# Shaping a minibinder for a bacterial SET domain protein

The target is a bacterial SET domain-containing protein, possibly one domain of a longer chain. Its binding site combines a largely hydrophobic helix, a loop rich in aromatic residues and several charged side chains.

Target sequence: MNKKSRSYRPLPNFLTISKSRIEGVGVFAKSIIPVGTDLGMSHIFDSRFPDGYIRLSLGAFINHHDIPNCKAVISKLDPEVGEIKHIRLKTIKQISAGDELTVEYIINILDNPNWEYDYEISQ

Starting binder, 84 residues: NPPVEFRIRTLEEKEIFEKILELTKQLHASEPGSEEHKELKEQIVNLLLQFGELNEAAEPDPKKREMIKRMFMRAVEYIKNKNQ

Here is the predicted structure of the unmutated complex.
């Protein structure tokens, strides 16, 4: 896949990392984010890592919430990077400026059972 | 702190995970309100509880174990309430 003219940006400019009331730091909206917005890659699958993936900034800093405003989806194609097996995050509701973004991964598999899930069995 | 992802470490966990996916596919295809739909929900709930116990047992950090437990409790409630 040919590289685009600009570098991949692992955290969109409308997101920032800040102190969280949930725990530690978190991912926050700098401006209003419409429902259904594609936030980009959170995890890249790669068997060289013990868990079969590496977290990017989005996945490393996004916090869990029981009632999340984001969902995770598996994809094989990123518009800027090309063919890459990864997890994307997308908003599932409108997010106000200053609000924290959150996710819940186990519910994701219950909504998307037909997807191929890549995992490593080690012991 | 990033959210706790569930883990598949062992063959037992893999088998349960794959069965959860299989039954969930069947649940999505079944008619809401049917006896089949109800039976699938019950089977998925039981497997989620088993998978959750295995994930908890493998986690040495007590705080992370509690987070894992709560994650699986939410998944169970999600399935119970799906397409009521």
């Amino acid at each position: 896949m040919n590289k685009k003219s600009r570098s991949y940006r692992p955290l969109p400019n409308f997101l920032t990392i800040s102190k969280s009331r949930i725990e530690g730091v978190g991912v926050f909206a700098k401006s209003i984010i419409p429902v259904g917005t594609d936030l980009g890659m959170s995890h890249i699958f790669d068997s060289r890592f013990p868990d079969g993936y590496i977290r990017l900034s989005l996945g490393a800093f996004i916090n869990h919430h029981d009632i999340p405003n984001c969902k995770a989806v598996i994809s094989k194609l990123d518009p800027e990077v090309g063919e890459i097996k990864h997890i994307r995050l997308k908003t599932i509701k409108q997010i106000s400026a200053g609000d924290e973004l959150t996710v819940e991964y186990i519910i994701n598999i219950l909504d998307n059972p037909n997807w191929e899930y890549d995992y490593e069995i080690s012991q | 702190n990033p959210p706790v992802e569930f883990r598949i470490r062992t063959l037992e966990e893999k088998e349960i995970f794959e069965k959860i996916l299989e039954l969930t596919k069947q649940l999505h295809a079944s008619e809401p309100g049917s006896e089949e739909h109800k039976e699938l929900k019950e089977q998925i709930v039981n497997l989620l509880l088993q998978f959750g116990e295995l994930n908890e047992a493998a986690e040495p950090d007590p705080k992370k174990r509690e987070m894992i437990k709560r994650m699986f409790m939410r998944a169970v409630e999600y399935i119970k309430n799906k397409n009521q």

Nothing here is measured: all structures and binding effects are a model's predictions. Each step mutates the parent, the best binder so far.

## Step 1. What do P2E and E18R do?

Result: Predicted affinity rises sharply, and this design becomes the parent. In the binder's opening loop, Pro2 rests on target Ala60, whereas Glu2 forms a salt bridge with target Arg55. The binder shifts, bringing its Pro3 against target Ala60 and Phe61. Binder Arg18 makes no lasting contact, so the new charge pair is the likelier cause, though neither mutation is tested alone.

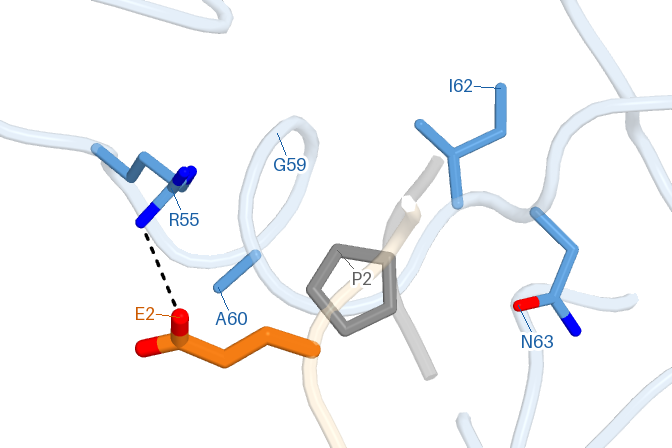
P2E, with the old side chain gray, the new one orange, and target residues including Arg55 and Ala60 blue. Here and below, any dashes link polar atoms that lie close in one sampled model; the text goes by what most predictions agree on, which may be fewer bonds.

## Step 2. How do E5L and A75G fare?

Result: Computed binding goes down, so the parent stays. Binder Leu5 finds new packing but cannot keep glutamate's hydrogen bond to target His43 or salt bridge to target Arg55. In binder helix 3, glycine loses most of alanine's contact with target Ile106 and may loosen the helix.

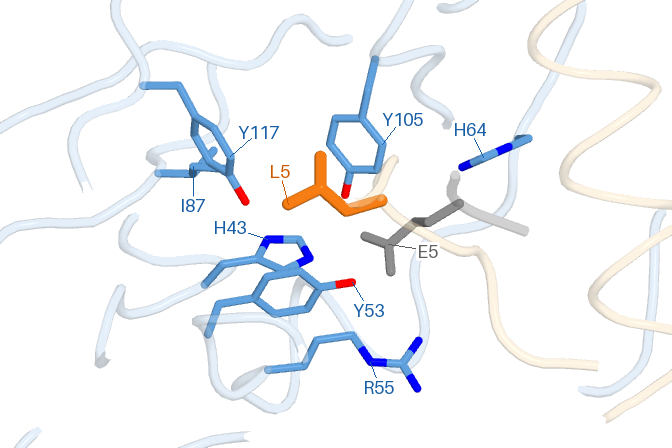
E5L near target His43, Tyr53 and Arg55.

## Step 3. What follows from P3A and K25I?

Result: The pair is computed to be unfavorable. Binder Ala3 leaves proline's place against target Ala60, Phe61 and Ile62; the binder shifts and loses its Glu2 salt bridge. The rigid proline ring may help position this loop. Binder Ile25 gains packing against target Pro113, apparently without compensating.

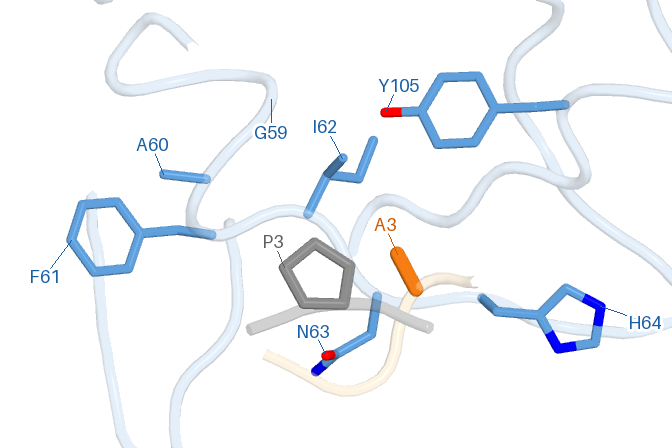
P3A beside target Ala60, Phe61, Ile62 and His64.

## Step 4. What about I8L and L21V?

Result: Predicted affinity falls steeply. Binder residue 8 leaves target Tyr117 and Tyr119 for Phe45, Asp51 and Ile121, and the binder's Glu2 salt bridge disappears. Its Val21 still reaches target Trp115, which points tentatively to loop rearrangement as the cost.

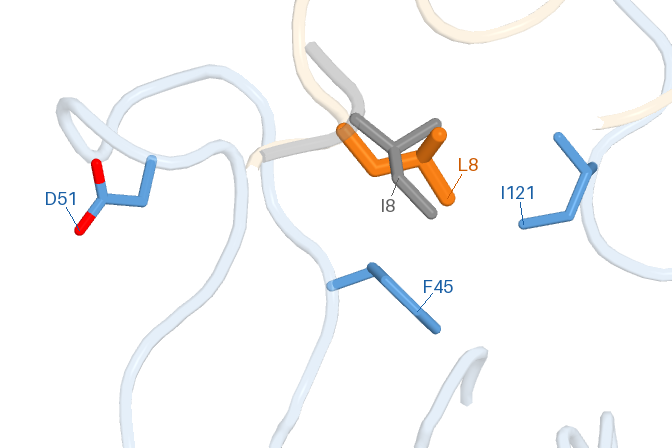
I8L near target Phe45, Asp51 and Ile121, with the old binder overlaid on the new pose.

## Step 5. How do F6N and K82Y compare with the parent?

Result: By the model, this design is less likely to bind. Polar Asn6 in the binder gives up phenylalanine's hydrophobic contact with target Ile106 and Ile109. Neutral Tyr82, near the binder's end, loses lysine's salt bridge to target Asp111. The pose shifts, and either loss could contribute.

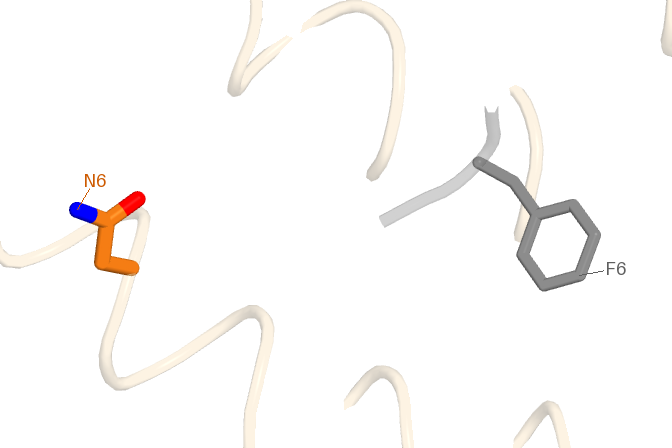
F6N, with the old binder overlaid on the new pose.

## Step 6. What changes with E2Q and L21I?

Result: Computed binding drops a long way. Binder Gln2 holds target Arg55 with a hydrogen bond instead of a charge pair. In binder helix 1, Ile21 branches closer to the backbone than leucine and loses its packing against target Trp115. Both changes plausibly matter.

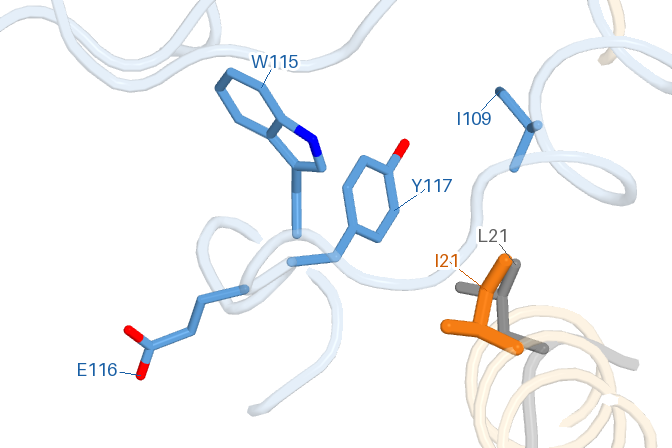
L21I near target Ile109, Trp115 and Tyr117.

## Step 7. What effect do I8Y and K82H have?

Result: They are computed to be strongly unfavorable. The model cannot place this binder reliably, so its contacts are unknown. Tyrosine may be too bulky where binder Ile8 meets target Tyr117 and Tyr119, and mostly neutral histidine may pair poorly with target Asp111.

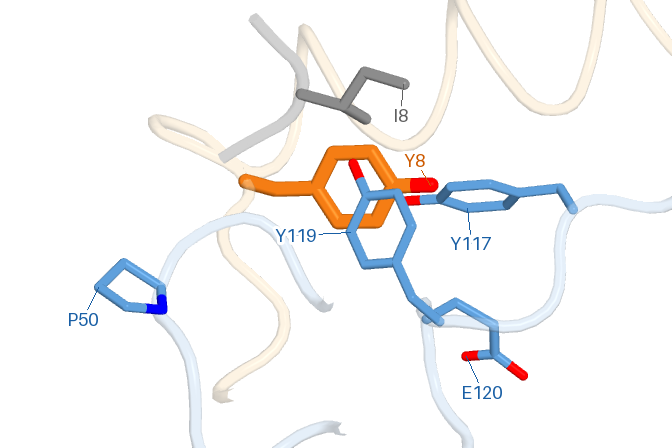
I8Y overlaid on the parent's pose, near target Tyr117 and Tyr119.

## Step 8. Where do R18F and F72P lead?

Result: Binding becomes far less likely, by the model. No dependable pose emerges. Neither original residue steadily touches the target, so lost contacts offer no explanation. Proline may disrupt binder helix 3, since it cannot donate a backbone hydrogen bond.

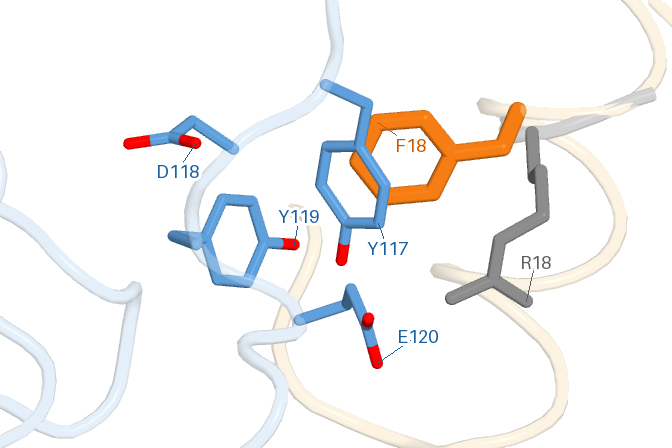
R18F overlaid on the parent's pose, near target Tyr117 and Tyr119.

## Step 9. How do L54R and Y78F fare?

Result: Computed binding goes up, and both mutations join the parent. Binder Phe78 keeps tyrosine's packing against target Ile107, Leu110 and Asp111 but loses the hydrogen bond to that aspartate, suggesting the hydroxyl is dispensable. Arg54, in binder helix 2, has no stable target partner. The contacts do not explain the gain.

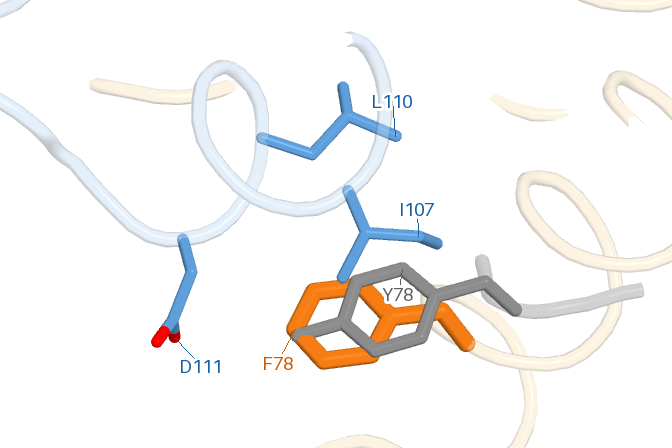
Y78F beside target Ile107, Leu110 and Asp111.

## Step 10. What do T10S and L48Y do?

Result: Predicted affinity falls far below the new parent's. The variant's placement is uncertain. In the parent, Thr10 only grazes target Ile121, while Leu48 in helix 2 lies against target Leu110. A larger, more polar tyrosine might crowd that hydrophobic junction.

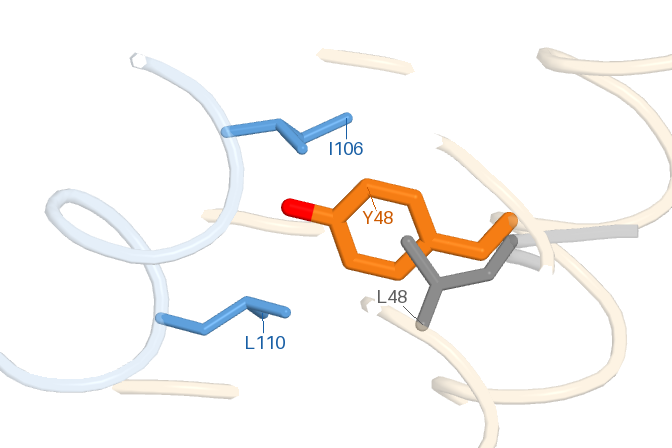
L48Y near target Ile106 and Leu110.

## Step 11. What about E5D and H28Y?

Result: This pair is computed to be highly unfavorable. Binder Asp5 retains the bonds to target His43 and Arg55. Tyr28, in binder helix 1, keeps histidine's hydrogen bond to the target's Leu110 backbone but loses contact with target Asp111. Binder Ile8 and Leu11 also lose packing, yet these modest changes hardly explain so large a drop.

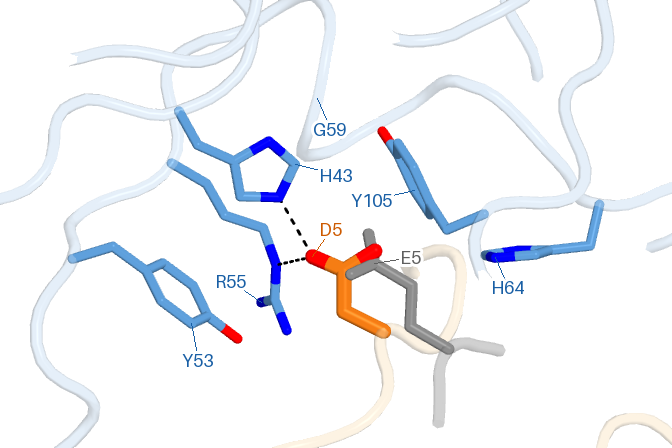
E5D near target His43, Arg55 and Tyr105.

## Step 12. What follows from R9V and H28R?

Result: Computed binding goes down sharply. Binder Arg28 loses the hydrogen bond to the target's Leu110 backbone and only brushes target Asp111 and Pro113; compact histidine may fit better. Meanwhile, binder Val9 settles against target Asp51, and binder Ile8 and Phe17 lose contact with target Tyr117.

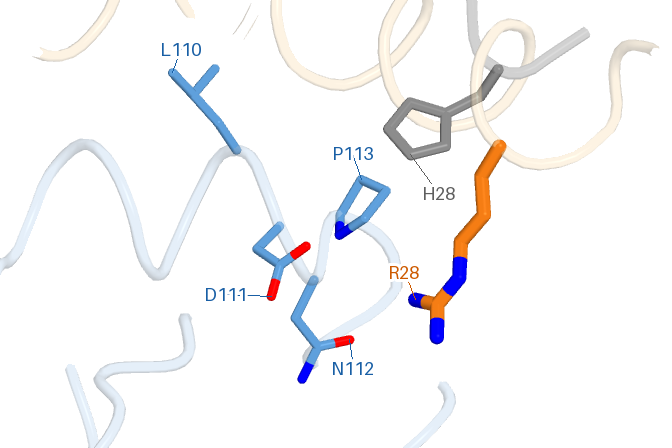
H28R beside target Leu110, Asp111 and Pro113.

## Step 13. What effect do E2Q and F72I have?

Result: Predicted affinity falls greatly. Binder Gln2 again reduces the salt bridge with target Arg55 to a hydrogen bond, and binder Glu5 loses its bond to target His43. Binder residue 72 only skims target Ile106 either way, so the missing charge is a suspect, though an effect within the binder remains possible.

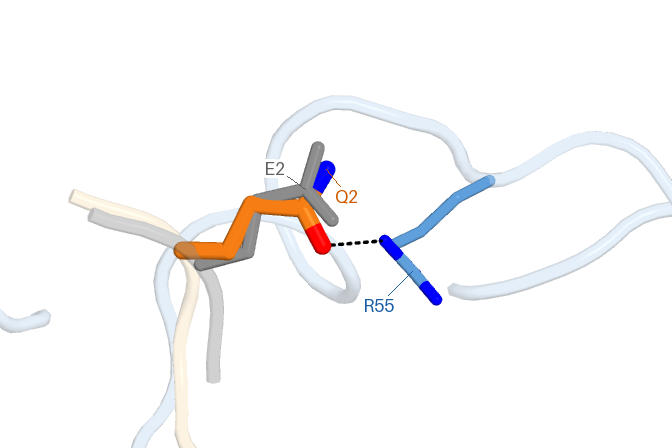
E2Q beside target Arg55.

## Step 14. Where do F6W and T10L lead?

Result: The model finds binding much less likely. Binder Trp6 abandons target Ile106 and Ile109 for Pro50, while binder Leu10 meets target Pro50 and Asp51. The pose shifts and the binder's Glu2 salt bridge breaks. Tryptophan may be too large for phenylalanine's place, or leucine may draw the loop away.

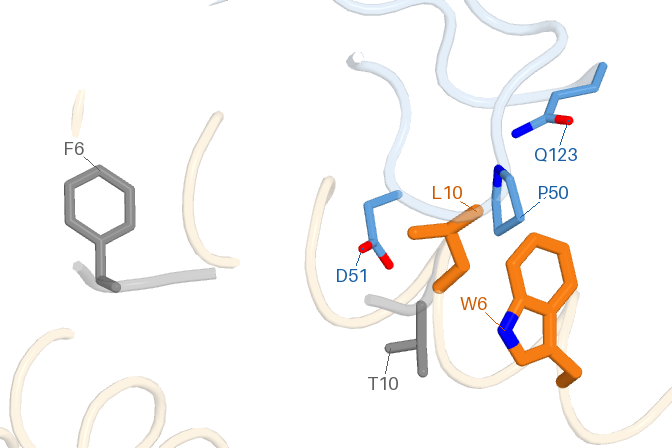
F6W and T10L near target Pro50 and Asp51, with the old binder overlaid on the new pose.

## Step 15. What changes with E5N and K25Q?

Result: Computed binding goes down. Binder Asn5 still touches target Tyr105 but loses the bonds to target His43 and Arg55, while binder residue 25 remains peripheral. As with leucine in step 2, losing the negative charge may be the cost.

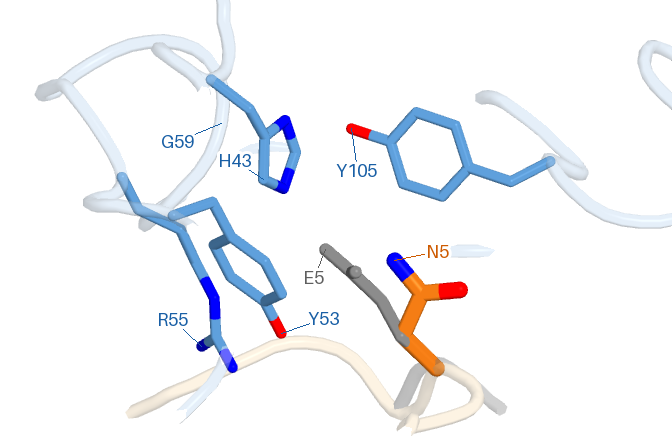
E5N near target His43, Arg55 and Tyr105.

## Step 16. How do P3M and A75Y compare with the parent?

Result: Predicted affinity is far lower. No trustworthy pose is found. Flexible methionine may unsettle the binder loop beside target Ala60, Phe61 and Ile62, and tyrosine may not fit where binder Ala75 meets target Ile106.

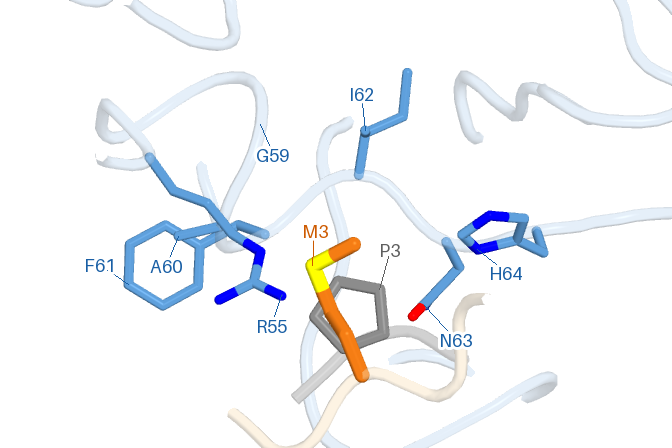
P3M near target Ala60, Phe61 and Ile62.

## What does this target want from a binder?

The best design comes from step 9 and carries P2E, E18R, L54R and Y78F. Its predicted binding is far better than the starting design's, and its interface is modelled with confidence.

Final sequence: NEPVEFRIRTLEEKEIFRKILELTKQLHASEPGSEEHKELKEQIVNLLLQFGERNEAAEPDPKKREMIKRMFMRAVEFIKNKNQ

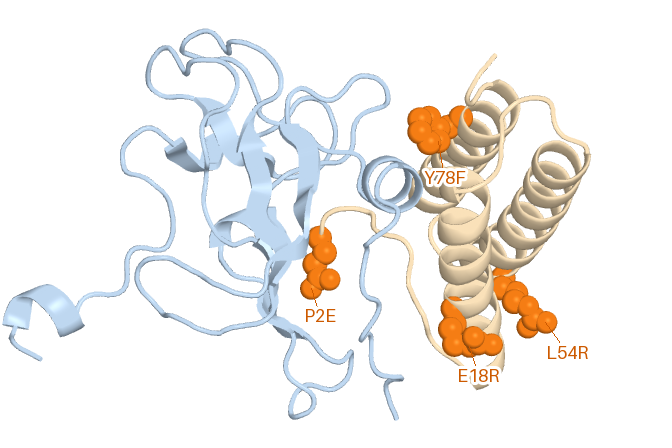
The final complex, with the target pale blue, the binder pale orange and mutated side chains as orange spheres.

In the binder's opening loop, the predictions favor glutamates at positions 2 and 5 facing target Arg55, with proline at 3. They also favor hydrophobic side chains of particular shapes: binder Phe6 against target Ile106 and Ile109, and binder Ile8 and Leu21 against the target's aromatic loop.

Along the target helix bearing Ile106 and Leu110, the favored binder offers aliphatic Leu48, small Ala75 and aromatic Phe78. Its His28 hydrogen-bonds to the target backbone, and its positive Lys82 pairs with target Asp111. Binder Phe17, Met71, Arg74 and Ile79 also make contacts but are never varied.

The predictions argue against neutralizing the charges at binder positions 2, 5 and 82, enlarging closely packed side chains, or putting proline or glycine in helix 3. Because every step pairs two mutations, these preferences at single positions remain inferences.